# Recognition of a Flavisolibacter tropicus thioesterase by a minibinder

The starting design, a 72-residue minibinder, lay against a thioesterase from Flavisolibacter tropicus with two helices and a strand. Helix 1 presented phenylalanines to a largely nonpolar surface, strand 2 paired with a target strand, and helix 2 made mixed polar and nonpolar contacts.

Target sequence: MKHPLKFRLFLLSKLPAAYFAGLRFVKADATTCIVSVPFKWFTKNPFGSIYFACLSMAAEMTTGALAMAAIYKRPQRVSMLIVQSEAQYFKKAKSTIQFVCNEGKRIAAAVEEAILAGNSSVTVQSRGINKEGEEVASFSFTWSFKAVRKA

Starting binder sequence: GDEDLFEALFEFFEEFFLLLFFGDGVSSDISVEEFDDGSERITVRLFLDENSPAAQEYRELSLEFQDELFNS

A model of the two together, with the target as the first chain:
């Protein structure tokens, strides 16, 4: 218990799935993924890091779900990895937030490129929108894809 | 159903979140901008060396998870 940041993240790893079960897929198709984050998560977070973690996780899931959909049933296996992220926080989240990623076609094109050329990367955005339609946070994730090749 | 799929996806993306936040080979940059109207913008950037051993382990994890999820 010597490092406050490690202690706070230990608490995050102990959070029951019920807390993160409040994150829900609102929409998920080949081009668009929307994940909602309920407001109650923010009022029960005394340390701010849970707030950041919940928003970050929802944003990541919108892009990761699109990547999984693009890889599903492809003839070659494709590994996926986030190599970079950038989060910008503009406003306090005081209502349910929906994270939206509309870039499924760009992700699918990157998966196809990885299959053809062995690897690829793509940077895509997920935007967190409140009930008033205002952007409260914006995330970008750089996904790196590598196709599994025969040894 | 849907809740089982969500939980599986959550566990997988939690591993990536932990990699980006605590993984070996990750660097971070945090900056704060304050605007004339008193509002703030906080920017957090995380970078992972994709050639690091940790990155290779997480690529293998992604393949194992896909096998579990897709082949149920």
């Amino acid at each position: 218990m010597k490092h406050p940041l490690k202690f706070r993240l230990f608490l995050l790893s102990k959070l029951p799935a019920a807390y993160f079960a409040g994150l829900r897929f609102v929409k998920a198709d080949a081009t668009t993924c929307i994940v909602s984050v309920p407001f109650k998560w923010f009022t029960k977070n005394p340390f701010g890091s849970i707030y950041f973690a919940c928003l970050s996780m929802a944003a990541e899931m919108t892009t990761g779900a699109l990547a999984m959909a693009a890889i599903y049933k492809r003839p070659q296996r494709v590994s996926m990895l986030i190599v970079q992220s950038e989060a910008q926080y503009f406003k306090k989240a005081k209502s349910t937030i929906q994270f939206v990623c509309n870039e499924g076609k760009r992700i699918a094109a990157a998966v196809e490129e990885a299959i053809l050329a062995g690897n690829s990367s793509v940077t895509v955005q997920s935007r967190g929108i409140n009930k008033e339609g205002e952007e409260v946070a914006s995330f970008s994730f750089t996904w790196s894809f590598k196709a599994v090749r025969k040894a | 159903g849907d809740e089982d799929l969500f939980e599986a996806l959550f566990e997988f993306f939690e591993e990536f979140f932990l990699l980006l936040f605590f993984g070996d080979g990750v660097s971070s940059d945090i900056s704060v901008e304050e605007f004339d109207d008193g509002s703030e913008r906080i920017t957090v950037r995380l970078f992972l060396d994709e050639n690091s051993p940790a990155a290779q382990e997480y690529r293998e994890l992604s393949l194992e998870f896909q096998d579990e999820l897709f082949n149920s």

All structures and effects on binding described here were computed, not measured. Each mutant was made from, and compared with, the best binder so far, called the working design.

## The paired strand and the helices

The first mutant was p.Leu19Ser/p.Ile42Val. Leu19 had no lasting target contact, while Ile42 lay against target Tyr89 and hydrogen-bonded to its backbone. The pair was predicted to be neutral and was not kept. Val42 preserved both interactions, suggesting that a smaller branched side chain sufficed.

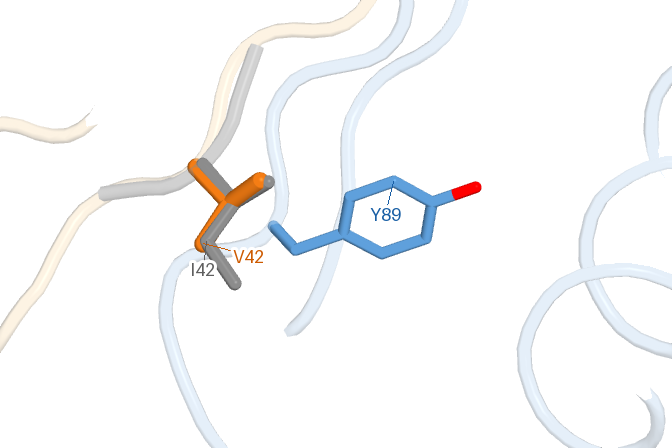
The p.Ile42Val edit beside target Tyr89, with the old side chain gray, the new one orange and target residues blue. These views use one predicted model apiece and draw its polar contacts as dashes; the text counts only contacts that most of the models share.

In helix 2, p.Gln66Gly/p.Phe70Arg replaced two neighbors of target Met68. Gln66 had also bonded to the backbone of target Val78, and Phe70 had touched target Tyr72. The calculation favored this mutant, which became the working design. Gly66 made little contact, while Arg70 hydrogen-bonded to the backbone of target Arg74 and Gln76. Glycine may have left room for arginine to reach this loop's carbonyls.

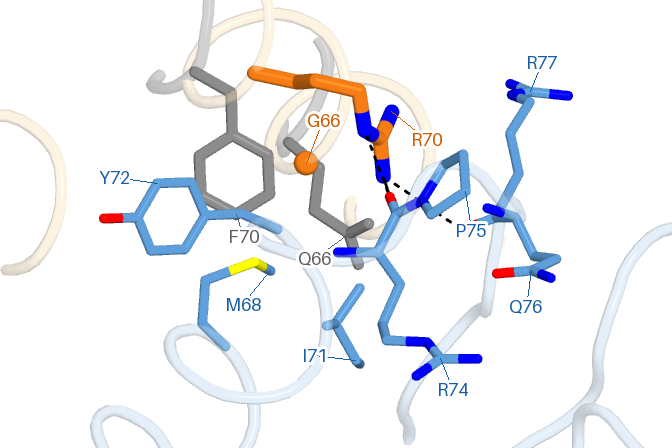
The p.Gln66Gly/p.Phe70Arg edits near target Met68, Tyr72, Arg74 and Gln76.

The edits p.Asp4Ser/p.Leu46Glu altered an aspartate without steady contact and a leucine paired with target Ser85. They were predicted to be tolerated, without gain, and were left behind. Glu46 kept the backbone bond, which needs no particular side chain.

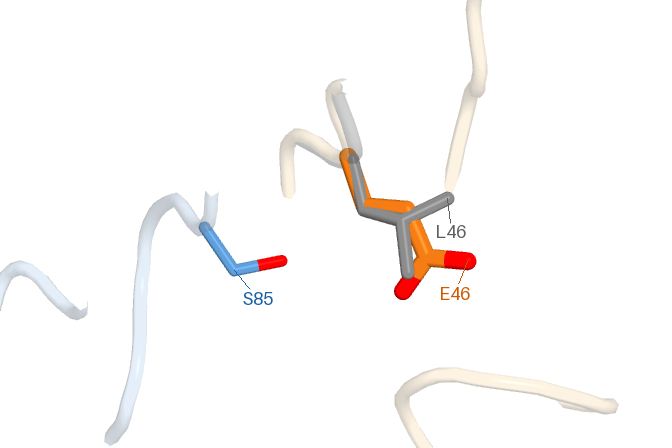
The p.Leu46Glu edit beside target Ser85.

With p.Phe16Leu/p.Leu48Val, two nonpolar residues shrank. Phe16 had touched target Glu60, Leu81 and Ile82; Leu48 had touched target Leu81 and paired with Val83. A gain was predicted, and both edits were carried forward. Leu16 only grazed target Glu60, while Val48 kept the pairing and met target Ile82. Binder Glu50 now reached target Leu81, and binder Tyr58 reached Trp143, so less bulk perhaps let neighbors settle closer.

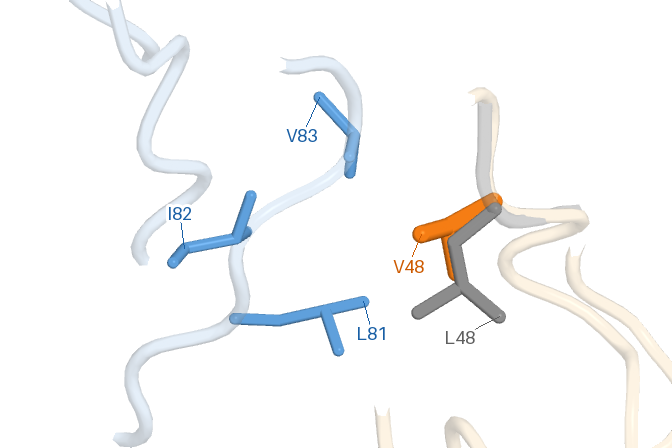
The p.Leu48Val edit beside target Leu81, Ile82 and Val83.

In p.Leu9Phe/p.Asp24Ser, Leu9 had rested on target Phe25, and Asp24 had lacked a regular partner. The calculation found little difference, so the working design stood. Phe9 additionally reached target Ala65 and Met68, but broader contact brought no evident advantage.

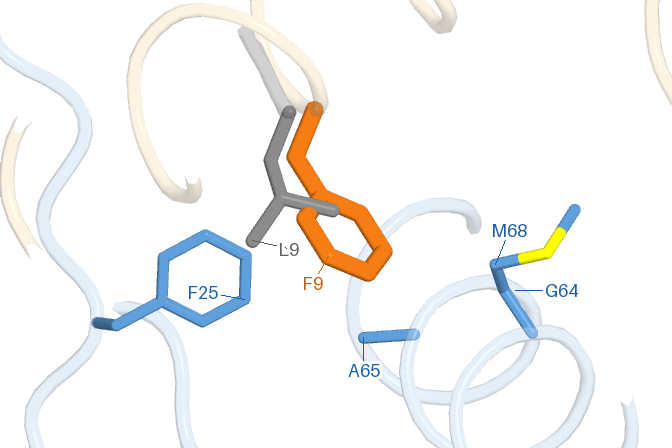
The p.Leu9Phe edit among target Phe25, Ala65 and Met68.

## Helix 2 and the surface it faced

The reversion p.Gly66Gln/p.Arg70Phe removed a glycine with little contact and an arginine then bonded to the backbone of target Ile71, Arg74 and Gln76. It was predicted to be deleterious and was discarded. Gln66 regained its bond to target Val78, and Phe70 touched target Ile71 and Tyr72, apparently a poor exchange for the loop hydrogen bonds.

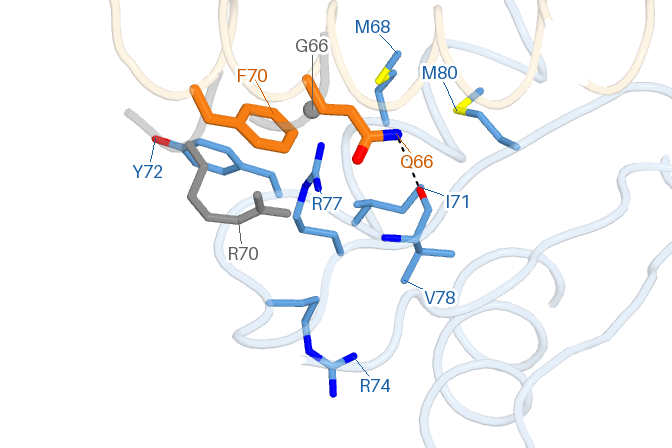
The p.Gly66Gln/p.Arg70Phe edits near target Ile71, Tyr72, Arg74 and Val78.

The same glycine and backbone-bonded arginine were replaced in p.Gly66Ile/p.Arg70Trp. This mutant was disfavored by the calculation. Ile66 met target Ile71, and Trp70 met target Tyr72 and Lys73. Again, nonpolar bulk seemed not to make up for the lost polar contacts.

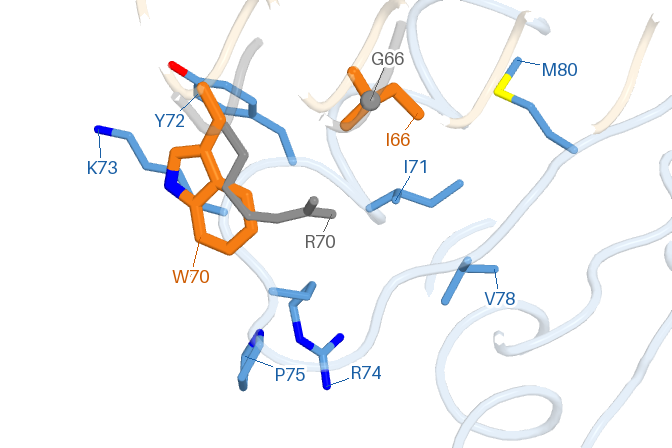
The p.Gly66Ile/p.Arg70Trp edits near target Ile71, Tyr72 and Lys73.

In p.Asn51Asp/p.Arg59Phe, Asn51 had held no steady contact, whereas Arg59 had hydrogen-bonded to target Ser79 and Ser144 while lying against Leu81 and Lys146. A predicted loss ruled the pair out. Phe59 covered much the same site but could form no side-chain hydrogen bonds. These probably mattered more than relieving the like-charge approach to target Lys146.

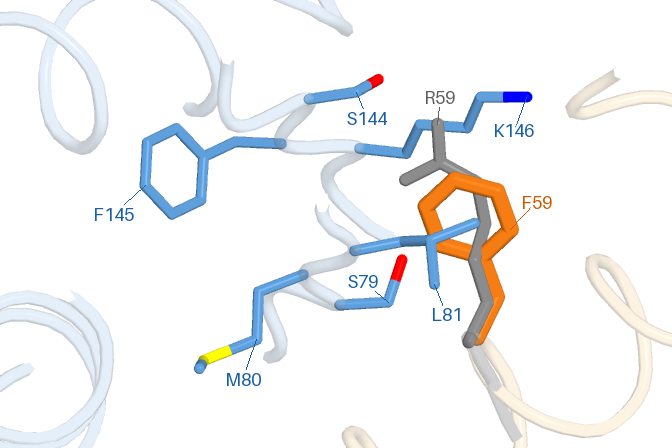
The p.Arg59Phe edit among target Ser79, Leu81, Ser144 and Lys146.

Two acidic residues changed in p.Glu14Leu/p.Glu50Tyr. Glu14 had touched target Phe20 and Met57; Glu50 had touched target Leu81 and Val83 and bonded to Ser144. The result was predicted to be neutral and was not adopted. Leu14 kept the same partners, while Tyr50 retained only target Val83. A better nonpolar match at 14 may have offset the lost hydrogen bond.

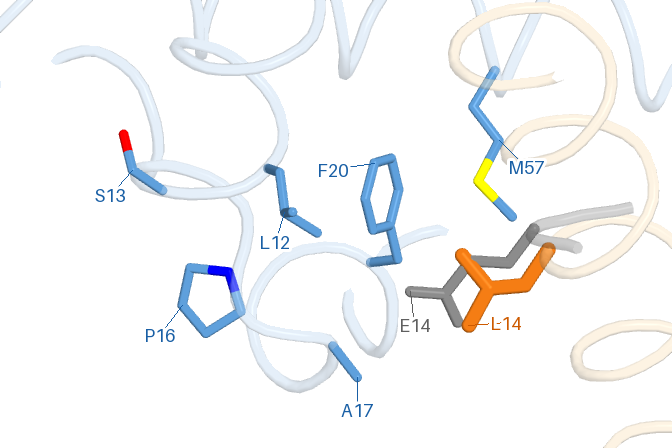
The p.Glu14Leu edit beside target Phe20 and Met57.

The mutant p.Arg59Leu/p.Leu63His removed the serine-binding arginine and a leucine nestled among target Arg77, Val78, Ser79 and Val148. It was predicted to be severely damaging. Leu59 touched only target Leu81, His63 touched only target Ser79, and binder Ser62 lost its bond to the backbone of target Met80. Helix 2 had apparently lost polar and nonpolar anchorage together.

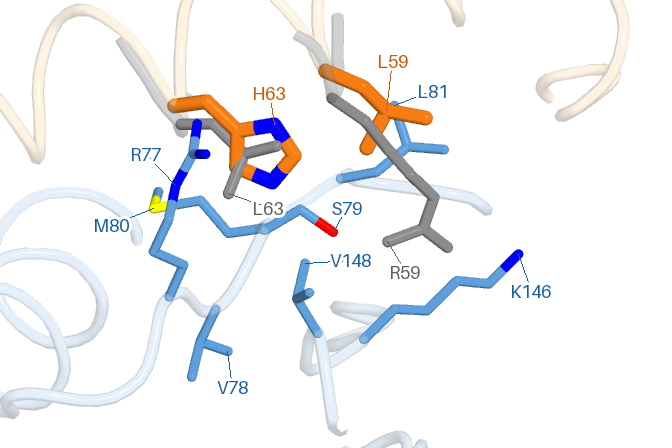
The p.Arg59Leu/p.Leu63His edits near target Arg77, Ser79, Leu81 and Val148.

## The strand near target Tyr89

In p.Glu40His/p.Ile42Phe, Glu40 had only brushed target Tyr89 and Phe90, while Ile42 had paired with Tyr89. No clear change was predicted, and neither edit was kept. His40 remained peripheral; Phe42 preserved the pairing and also reached the target's Phe47. Position 42 thus seemed to accept varied nonpolar sizes.

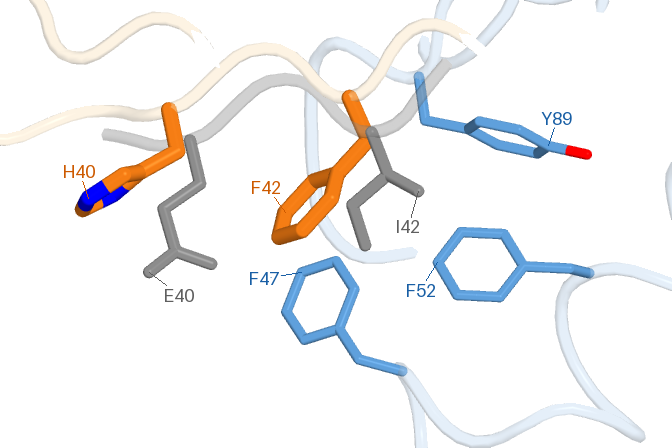
The p.Glu40His/p.Ile42Phe edits near target Phe47, Phe52 and Tyr89.

The pair p.Glu14Leu/p.Val44Lys revisited the glutamate beside target Phe20 and Met57 and replaced a valine whose backbone bonded to target Ala87. Predicted to be beneficial, it became the working design. Leu14 kept its nonpolar partners, and Lys44 kept the backbone bond while reaching target Tyr89, plausibly through its aliphatic stem. Binder Glu15 also gained a salt bridge to target Arg8, and binder Tyr58 a hydrogen bond to target Glu60. Neither edit was tested alone, so the credit could not be divided.

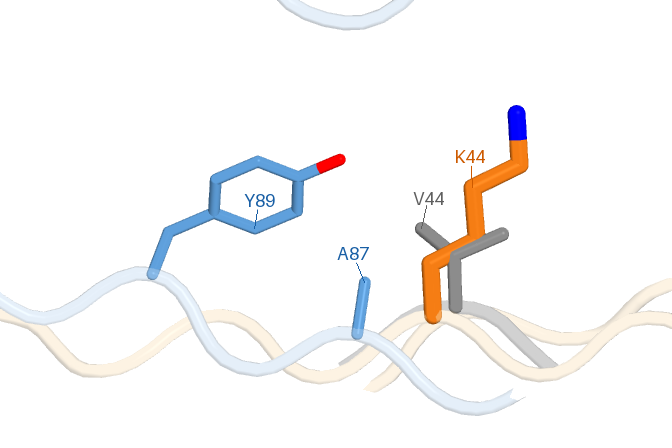
The p.Val44Lys edit beside target Ala87 and Tyr89.

## The nonpolar faces of the helices

Before p.Phe17Tyr/p.Leu18Ile, Phe17 had sat among target Phe20, Ala53, Ser56 and Met57, and Leu18 against target Leu15. The calculation disfavored the change. Tyr17 lost target Ser56 despite a new hydrogen bond with Glu60, Ile18 drew back from target Leu15, and the bridge to target Arg8 disappeared. The added hydroxyl or the altered branching may have shifted the helix.

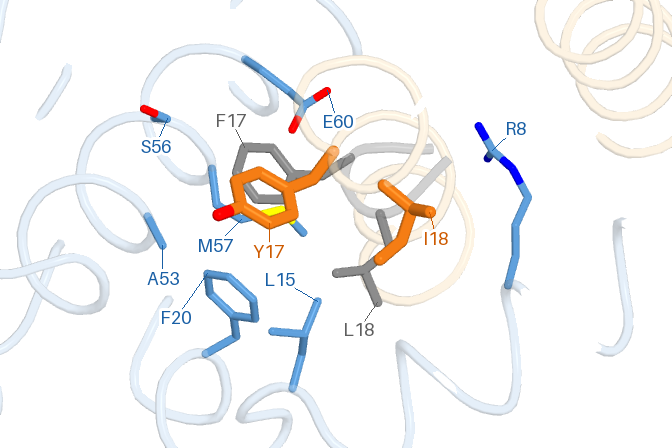
The p.Phe17Tyr/p.Leu18Ile edits near target Leu15, Phe20, Ser56, Met57 and Glu60.

In p.Phe65Leu/p.Gly66Arg, Phe65 had leaned on target Met68, which Gly66 scarcely reached. The edits were predicted to be deleterious. Leu65 kept that contact, and Arg66 bonded to the backbone of target Arg74, Pro75 and Gln76 but approached the positive target Arg77. Repulsion, crowding or the lost ring might have outweighed the new bonds.

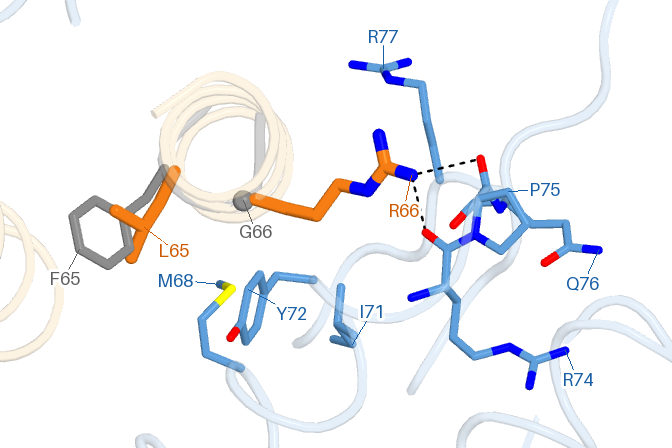
The p.Phe65Leu/p.Gly66Arg edits near target Met68 and the Arg74 to Arg77 loop.

The mutant p.Leu9Asn/p.Phe13Ile changed two neighbors of target Phe25, of which Phe13 had also contacted target Met61, Gly64, Ala65 and Met80. A large loss was predicted. Asn9 made no lasting contact, and Ile13 merely skimmed target Met61, probably leaving this hydrophobic hollow underfilled.

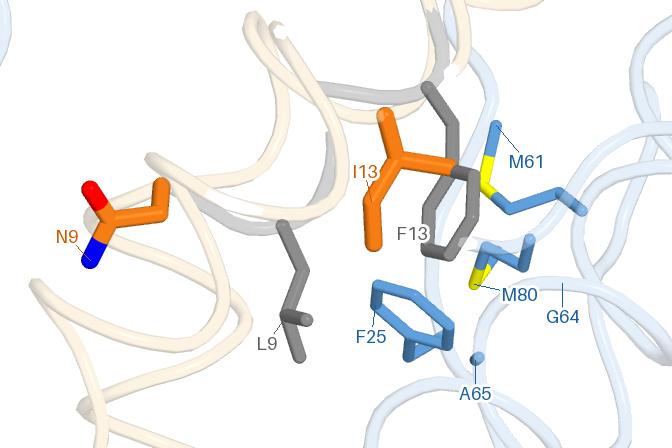
The p.Leu9Asn/p.Phe13Ile edits near target Phe25, Met61, Ala65 and Met80.

## The strand near target Val83

In p.Phe47Trp/p.Leu61Val, binder Phe47 had lain on target Gln84, and Leu61 had had no consistent partner. The pair was predicted to be neutral and was set aside. Trp47 still met only target Gln84, so the larger ring apparently added little.

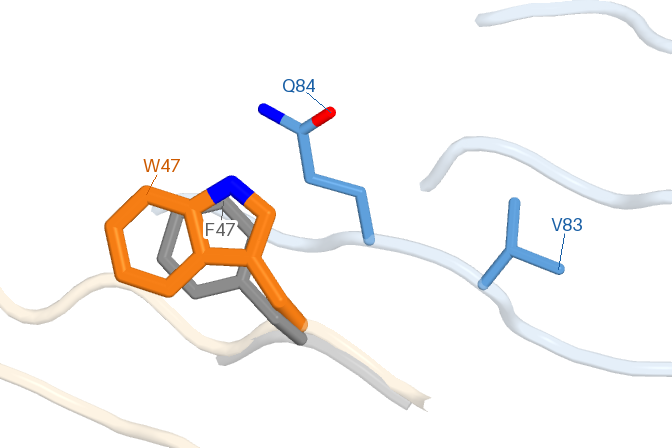
The p.Phe47Trp edit beside target Val83 and Gln84.

The edits p.Leu46Phe/p.Val48Ile enlarged the residues paired with target Ser85 and Val83, with Val48 also touching target Ile82. They were predicted to be strongly damaging. Both positions kept their contacts, which therefore did not explain the loss. Binder Tyr58 left target Trp143 and the bridge to target Arg8 vanished, hinting that the bulk displaced the helices.

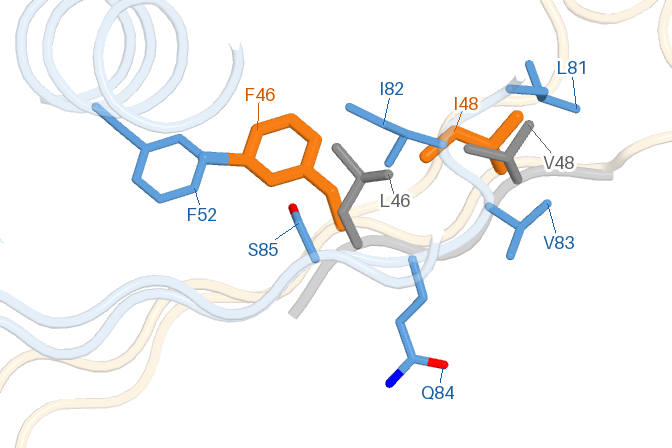
The p.Leu46Phe/p.Val48Ile edits near target Ile82, Val83 and Ser85.

## What the thioesterase asked of a binder

The best design overall carried p.Glu14Leu/p.Phe16Leu/p.Val44Lys/p.Leu48Val/p.Gln66Gly/p.Phe70Arg. It was predicted to bind far better than the start, with a confidently modelled interface.

Final binder sequence: GDEDLFEALFEFFLELFLLLFFGDGVSSDISVEEFDDGSERITKRLFVDENSPAAQEYRELSLEFGDELRNS

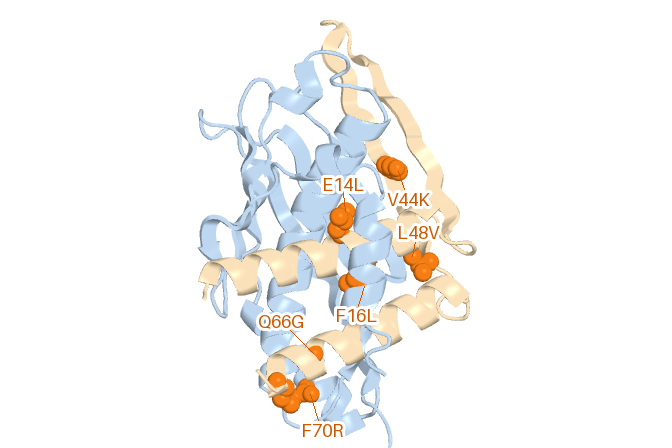
The final complex, with the target pale blue, the binder pale orange and side chains that differ from the start as orange spheres.

Because edits came in pairs, preferences at single positions remained inferences. On helix 1, the predictions favored phenylalanines at 13 and 17, leucine or phenylalanine at 9, and leucines at 14, 16 and 18, facing the target's largely nonpolar surface. They favored backbone pairing through binder positions 42, 44, 46 and 48, with a nonpolar residue at 42, lysine at 44 and compact valine at 48. On helix 2, they favored Arg59 for the target's serines, Leu63 beside target Val148, and Gly66 with Arg70 for the target's loop backbone.

The calculation disfavored replacing either arginine with a hydrophobic residue, adding a side chain at 66, shrinking the nonpolar residues at 9 and 13 together, and enlarging 46 and 48 together.